User: What chemical problem does this site on the probable subtilase-type protease inhibitor pose for a small helical binder?

Model: Its strands mix small hydrophobic side chains with threonines and charged residues, and loops flank them. A binder has to cover the nonpolar patches without stranding polar groups. All structures and outcomes here come from a prediction model, and real binding may differ.

User: These are the sequences.

Target: MLRRSAAISAATLLCLAGAAGTAEAGSTSLYAPSAVVLSVGKGTDSGAFTVLRAATLSCMPGPSGTHPAPKAACAELKAGFAGGGFEGLLASPNPDRACPQHFDPVTVTLDGVWEGTRTSWQYTFSNACVMGVTLNGGEAFAF

Starting binder: NKELVKELFKMIKKMKKELKKKGKYDDMWEKIFKDLKKFLKEQEDEDNPDPLIDFSEAVYELYEKVINQ

Here is the predicted structure of the unmutated complex.
């Protein structure tokens, strides 16, 4: 009489009953607004700051807001964000323009949500001429 | 959401009062505050509160700029 050898493979029990996903599907909209407050002011982000101009800009829902050219501004900000941040607004200064070297700082700010995430960005220029050269006809702060 | 929107409306009212006191309230600020209130009201009914909470920080930043200028 031969011995019975029973090889039992019990490896598959773990993969059956848990396959029914309990994920809650479709309970929320994919709401991810892009809406910001833009400002231009005298001074620095760490010093005295006096608001010269401000605007609201909503790109989603939108484009809309108090910004005079919301479509163009939203396109510019979308391109900047896709490039990893709003520093892209600084990337194409006017090469044909020189500025005086006096220090009379101007700061631009962007605060809000972008694609559903808290967003805060700002930059200080040494003076208004440098701001104009650096932003080079950009639409975001042209208000 | 309603309680946060109510608080943000109070902040906007305070900003308006301060700008009027300083003689700086104008059509630009009127349009900004009208648009901010419209946006906040639209967010009040959204299920996810996180974008509204995050946007409230932008209102707080604007408040600080207005009060401290």
């Amino acid at each position: 009489m031969l011995r019975r050898s029973a090889a039992i493979s019990a490896a598959t029990l773990l993969c059956l009953a848990g396959a029914a996903g309990t994920a809650e599907a479709g309970s929320t909209s994919l709401y991810a607004p892009s809406a910001v407050v833009l400002s231009v002011g005298k001074g620095t982000d760490s010093g005295a700051f006096t608001v010269l101009r401000a605007a609201t800009l909503s790109c989603m829902p939108g484009p809309s807001g108090t910004h005079p050219a919301p479509k163009a501004a939203c396109a510019e900000l979308k391109a900047g964000f896709a490039g990893g941040g709003f520093e892209g607004l600084l990337a194409s200064p006017n090469p044909d323009r020189a500025c005086p070297q006096h220090f009379d700082p101007v700061t631009v700010t962007l605060d809000g949500v972008w694609e559903g995430t808290r967003t805060s960005w700002q930059y200080t220029f040494s003076n208004a001429c440098v701001m104009g050269v650096t932003l080079n006809g950009g639409e975001a702060f042209a208000f | 959401n309603k309680e946060l929107v109510k608080e943000l409306f109070k902040m906007i009212k305070k900003m308006k009062k301060e700008l009027k006191k300083k003689g700086k309230y104008d059509d630009m600020w009127e349009k900004i505050f009208k648009d901010l209130k419209k946006f906040l009201k639209e967010q009040e009914d959204e299920d996810n509160p996180d974008p509204l909470i995050d946007f409230s920080e932008a209102v707080y930043e604007l408040y600080e700029k207005v009060i401290n200028q």

What does Glu46Val do in the binder's loop?

Model: It ranks worse. Both side chains lie against target Tyr31, so the contacts leave the drop unexplained. Branched, nonpolar valine may suit this loop less well.

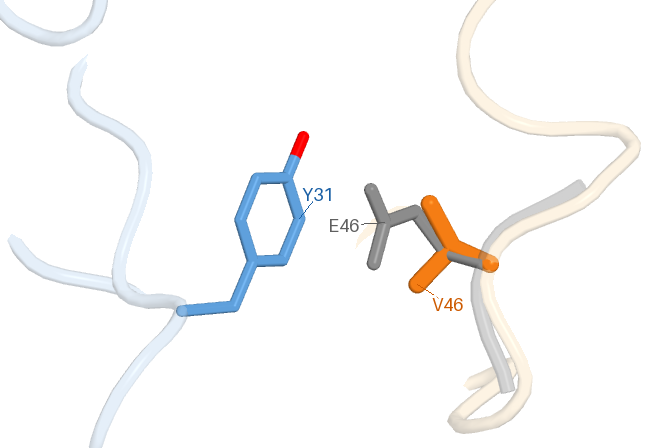
Glu46Val beside target Tyr31, with the old side chain gray, the new one orange and target residues blue. In every panel, a dashed line is a polar contact in that particular model; the text counts only contacts that most of the models share.

User: What about Asn48Asp with Asp54Ala?

Model: Predicted affinity is higher, and both substitutions are kept. Loop position 48 has no lasting target contact either way. In helix 3, Ala54 rests against target Arg118 as aspartate did, while binder Phe39 gains target Pro33 and binder Pro51 leaves Tyr31. Alanine favors helices and is easier to bury, but either substitution could be responsible.

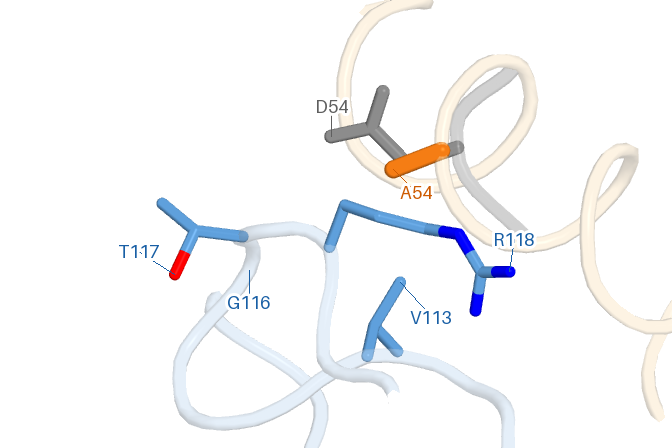
Asp54Ala with target Val113, Gly116, Thr117 and Arg118.

User: And Ile53Gln, also in helix 3?

Model: Predicted affinity is about the same, so isoleucine stays. Neither residue steadily touches the target in this pose, which may explain the tolerance.

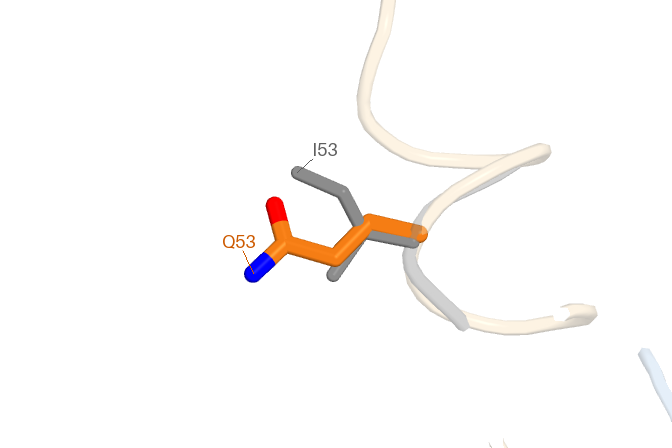
Ile53Gln, with no target residue close enough to draw.

User: How does a candidate with Glu57Asp and Glu61Pro fare?

Model: It is predicted to weaken binding. The shorter Asp57 only grazes target Arg118, and Pro61 gives up glutamate's contact with target Asp111. The binder shifts, and its Trp29 leaves target Val51. Proline lacks the backbone NH that a helix needs, making it the likelier cause.

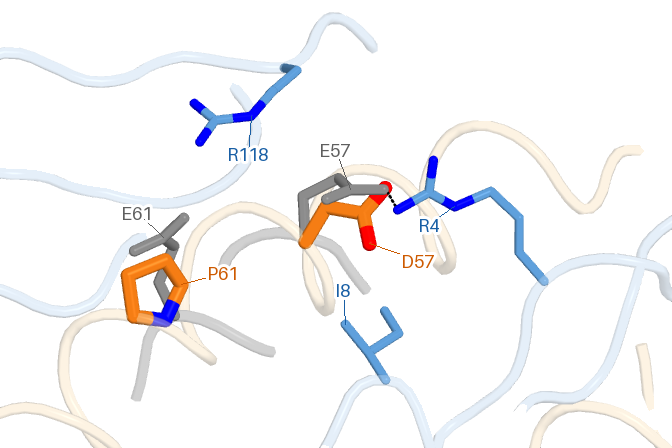
Glu57Asp and Glu61Pro with target Arg4, Ile8 and Arg118.

User: What happens with Ala54Leu and Gln69Arg?

Model: Predicted affinity is far lower. Leu54 moves from target Arg118 to Pro33 and Val113. At the binder's tip, Gln69 hydrogen-bonded to the backbone of target Val51, whereas arginine reaches the backbone of Asp45 and Gly47. Binder Ile32 loses target Thr56, and binder Phe39 loses Pro33 and Ala35. Either larger side chain may be pulling the binder out of register.

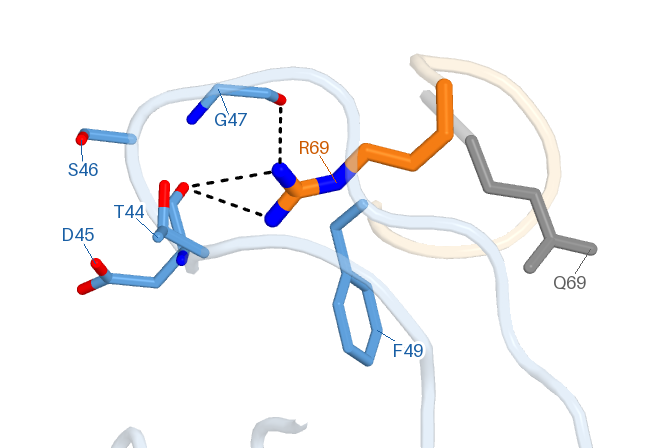
Gln69Arg with target Asp45, Gly47 and Phe49.

User: What does Gln43Thr do in helix 2?

Model: It ranks worse than the best design so far. Threonine keeps both the packing and the hydrogen bond with target Tyr31, so lost contacts are no explanation. Its weaker preference for helices might be.

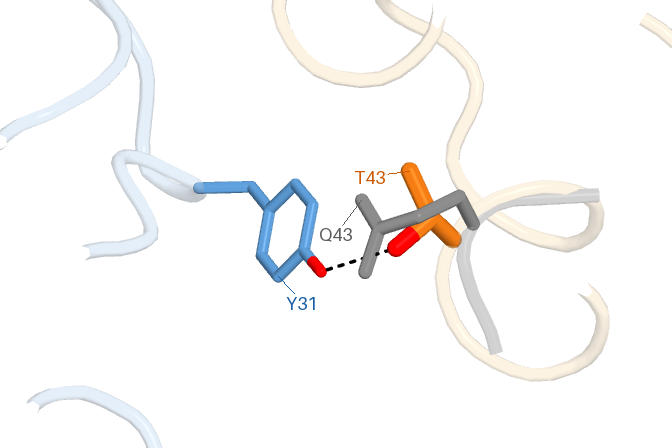
Gln43Thr beside target Tyr31.

User: Suppose Ile32Asp is combined with Leu62Phe.

Model: The pair is predicted to destabilize the complex greatly, and no reliable pose emerges. In helix 2, Ile32 covered target Ala54, Ala55, Thr56 and Thr66; in helix 3, Leu62 met target Val37. Burying a carboxylate could be costly, and phenylalanine could crowd the strand, but the effects cannot be separated.

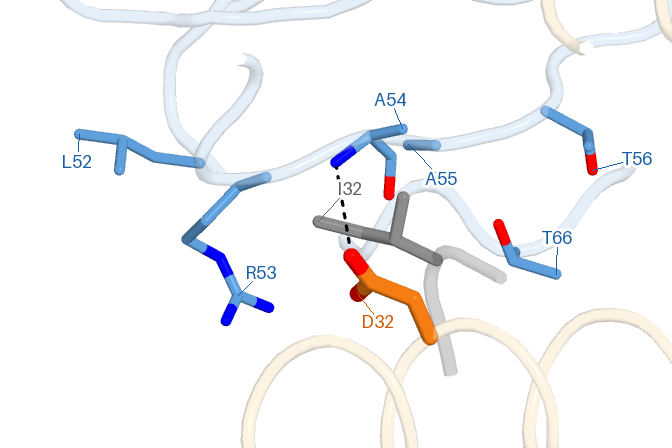
Ile32Asp with target Ala54, Ala55, Thr56 and Thr66.

User: What about Leu36Phe in helix 2?

Model: This is predicted to strengthen binding and is carried forward. Leucine touched target Thr56, yet phenylalanine has no consistent target contact. The binder resettles: its Lys31, Pro51 and Phe55 gain target Thr66, Val113 and Val36, respectively, while some contacts, including binder Trp29 with Val51, disappear. The ring may act indirectly, by changing how the helices pack.

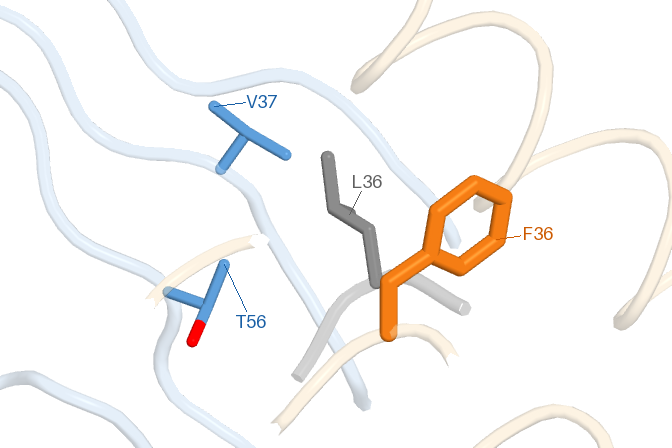
Leu36Phe with target Val37 and Thr56.

User: And Glu42Leu with Ala58Val?

Model: That candidate ranks far worse. Position 42 in helix 2 only brushes target Pro61 either way. In helix 3, Ala58 sat against target Val37 and Asp111; valine keeps Asp111 but trades Val37 for Gly112 and Arg118. The pose moves, and binder Phe55 loses target Ala35. The space may be too tight for valine, though Leu42 could contribute.

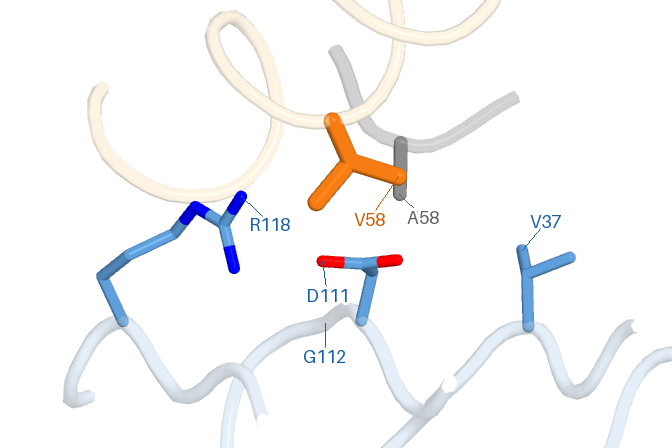
Ala58Val with target Val37, Asp111, Gly112 and Arg118.

User: How does Tyr60Lys in helix 3 turn out?

Model: Predicted affinity falls sharply, although neither residue holds a steady target contact. The binder shifts and loses the contacts with target Thr66, Val113 and Val36 that came with Phe36. Tyrosine may support the helical arrangement behind that pose.

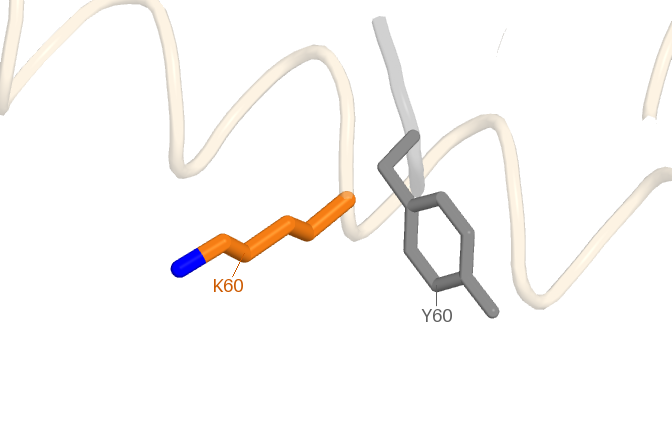
Tyr60Lys, with no target residue close enough to draw.

User: What comes of Met28Thr and Phe55Ile?

Model: Together they are predicted to weaken binding greatly. In helix 2, position 28 moves from target Arg53 and Ala54 to Leu52. In helix 3, Phe55 spanned target Ala35, Val36, Val37 and Thr56, but isoleucine slides to Thr56, Leu57 and Ser58. Its shorter, branched shape may fill the hydrophobic patch poorly, though it is not tested alone.

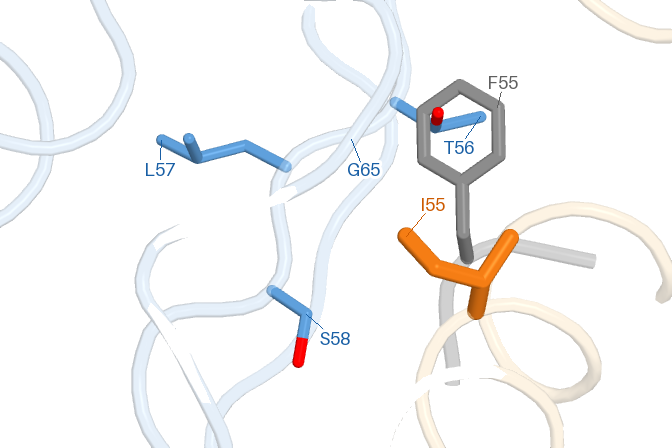
Phe55Ile with target Thr56, Leu57, Ser58 and Gly65.

User: And Phe55Met with Glu57Asp?

Model: The ranking hardly changes, and neither is adopted. Despite a shift in pose, methionine still covers target Ala35, Val36 and Val37, and Asp57 retains glutamate's salt bridge with target Arg118. A long, flexible hydrophobic side chain can apparently replace the ring.

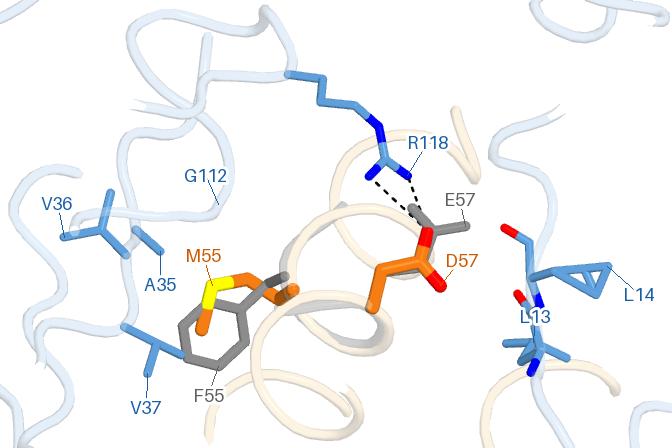
Phe55Met and Glu57Asp with target Ala35, Val36, Val37 and Arg118.

User: What do Ile32Ser and Asp35Thr do in helix 2?

Model: They rank far worse, leaving the binder without a dependable pose. Ile32 lay against target Ala54 and Thr56, while Asp35 hydrogen-bonded to Thr56 and touched Gly65. Both candidates with a polar residue at 32 lose their pose, suggesting a need for hydrophobic cover, although each carries another substitution.

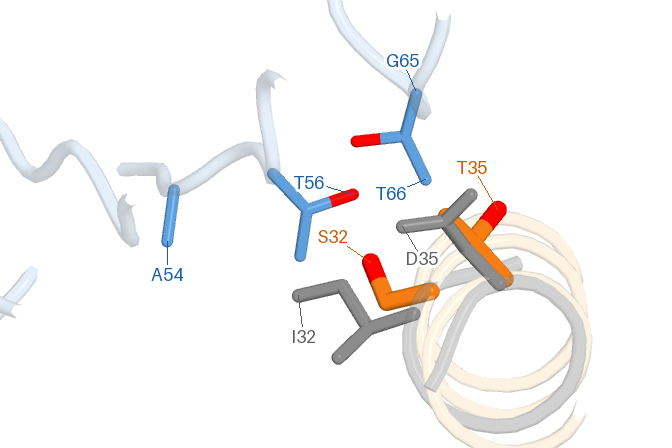
Ile32Ser and Asp35Thr laid onto the earlier pose, with target Ala54, Thr56, Gly65 and Thr66.

User: How about Asp50Leu and Val66Phe, toward opposite ends of helix 3?

Model: They are predicted to stabilize the complex, and both join the best design so far. Asp50 had no regular partner, whereas leucine lies against target Glu24, perhaps adding packing while removing a nearby like charge. Phe66 meets target Val51 as valine did, and binder Gln69 replaces Lys65 in packing there.

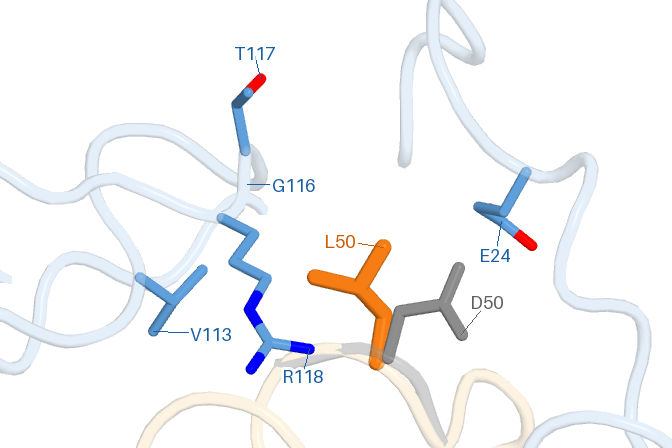
Asp50Leu with target Glu24, Val113 and Arg118.

User: What if Glu57Asp is paired with Phe66Val?

Model: Predicted affinity is essentially unchanged, so the design stays as it is. The pose shifts, but Asp57 keeps the salt bridge with target Arg118, and Val66 keeps target Val51. This hints that Leu50 matters more than Phe66.

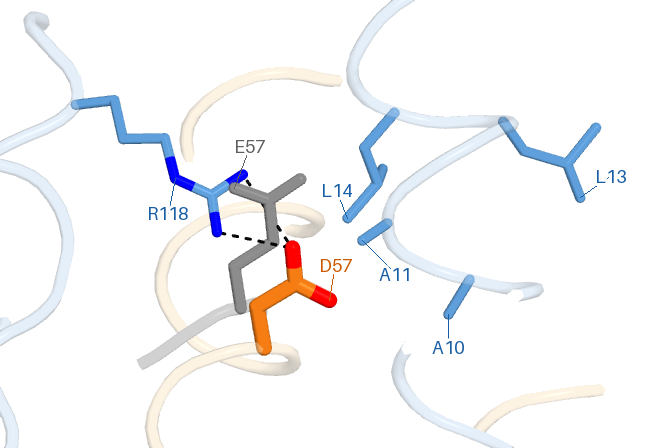
Glu57Asp with target Ala10, Leu13, Leu14 and Arg118.

User: And Met28Glu with Phe66Val?

Model: It ranks about level and is not kept. Glu28 gives up methionine's packing on target Arg53 and Ala54 without forming a steady salt bridge, and Val66 again meets target Val51. Methionine's contacts appear dispensable here.

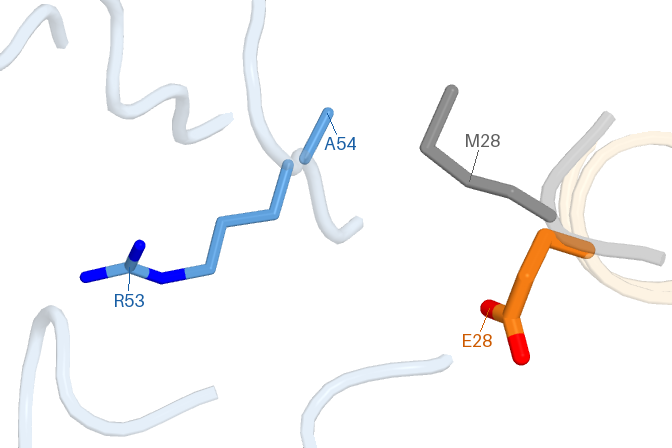
Met28Glu with target Arg53 and Ala54.

User: Which design is best overall, and what does this target want?

Model: The best carries Leu36Phe, Asn48Asp, Asp50Leu, Asp54Ala and Val66Phe. It ranks far better than the start, and its interface is predicted with confidence.

Final binder: NKELVKELFKMIKKMKKELKKKGKYDDMWEKIFKDFKKFLKEQEDEDDPLPLIAFSEAVYELYEKFINQ

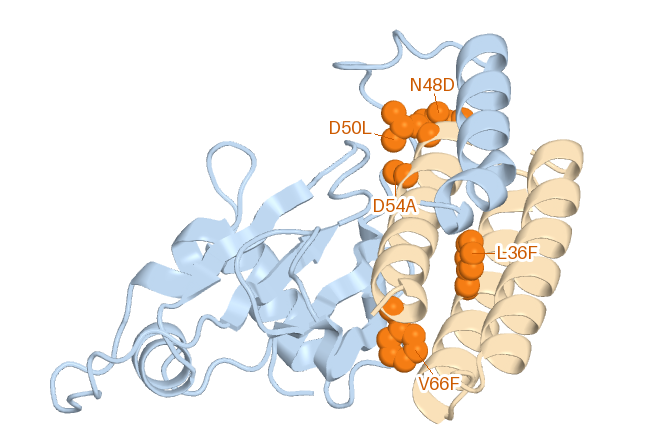
The final complex, with the target pale blue, the binder pale orange and side chains that differ from the start as orange spheres.

The predictions favor hydrophobic cover over the target's strands: binder Ile32 on Thr56, phenylalanine or methionine at 55 across Ala35 to Val37, and Leu62 on Val37. Small alanines appear to suit binder positions 54 and 58. Leucine at 50 suits the approach to target Glu24, and either valine or phenylalanine at 66 serves against Val51.

Around that core, the favored polar contacts are binder Asp35 with target Thr56, an acid at 57 with Arg118, and Gln69 with the Val51 backbone. The predictions also prefer Gln43 and Glu46 near target Tyr31, and aromatic residues at binder positions 36 and 60, possibly as support for the pose. In the final model, binder Tyr60 also touches target Ala10.

The predictions argue against threonine at 43, valine at 46 and lysine at 60. On the less certain evidence of paired substitutions, they also disfavor polar residues at 32, isoleucine at 55, extra bulk at 54, 58 or 62, arginine at 69 and proline in the middle of helix 3.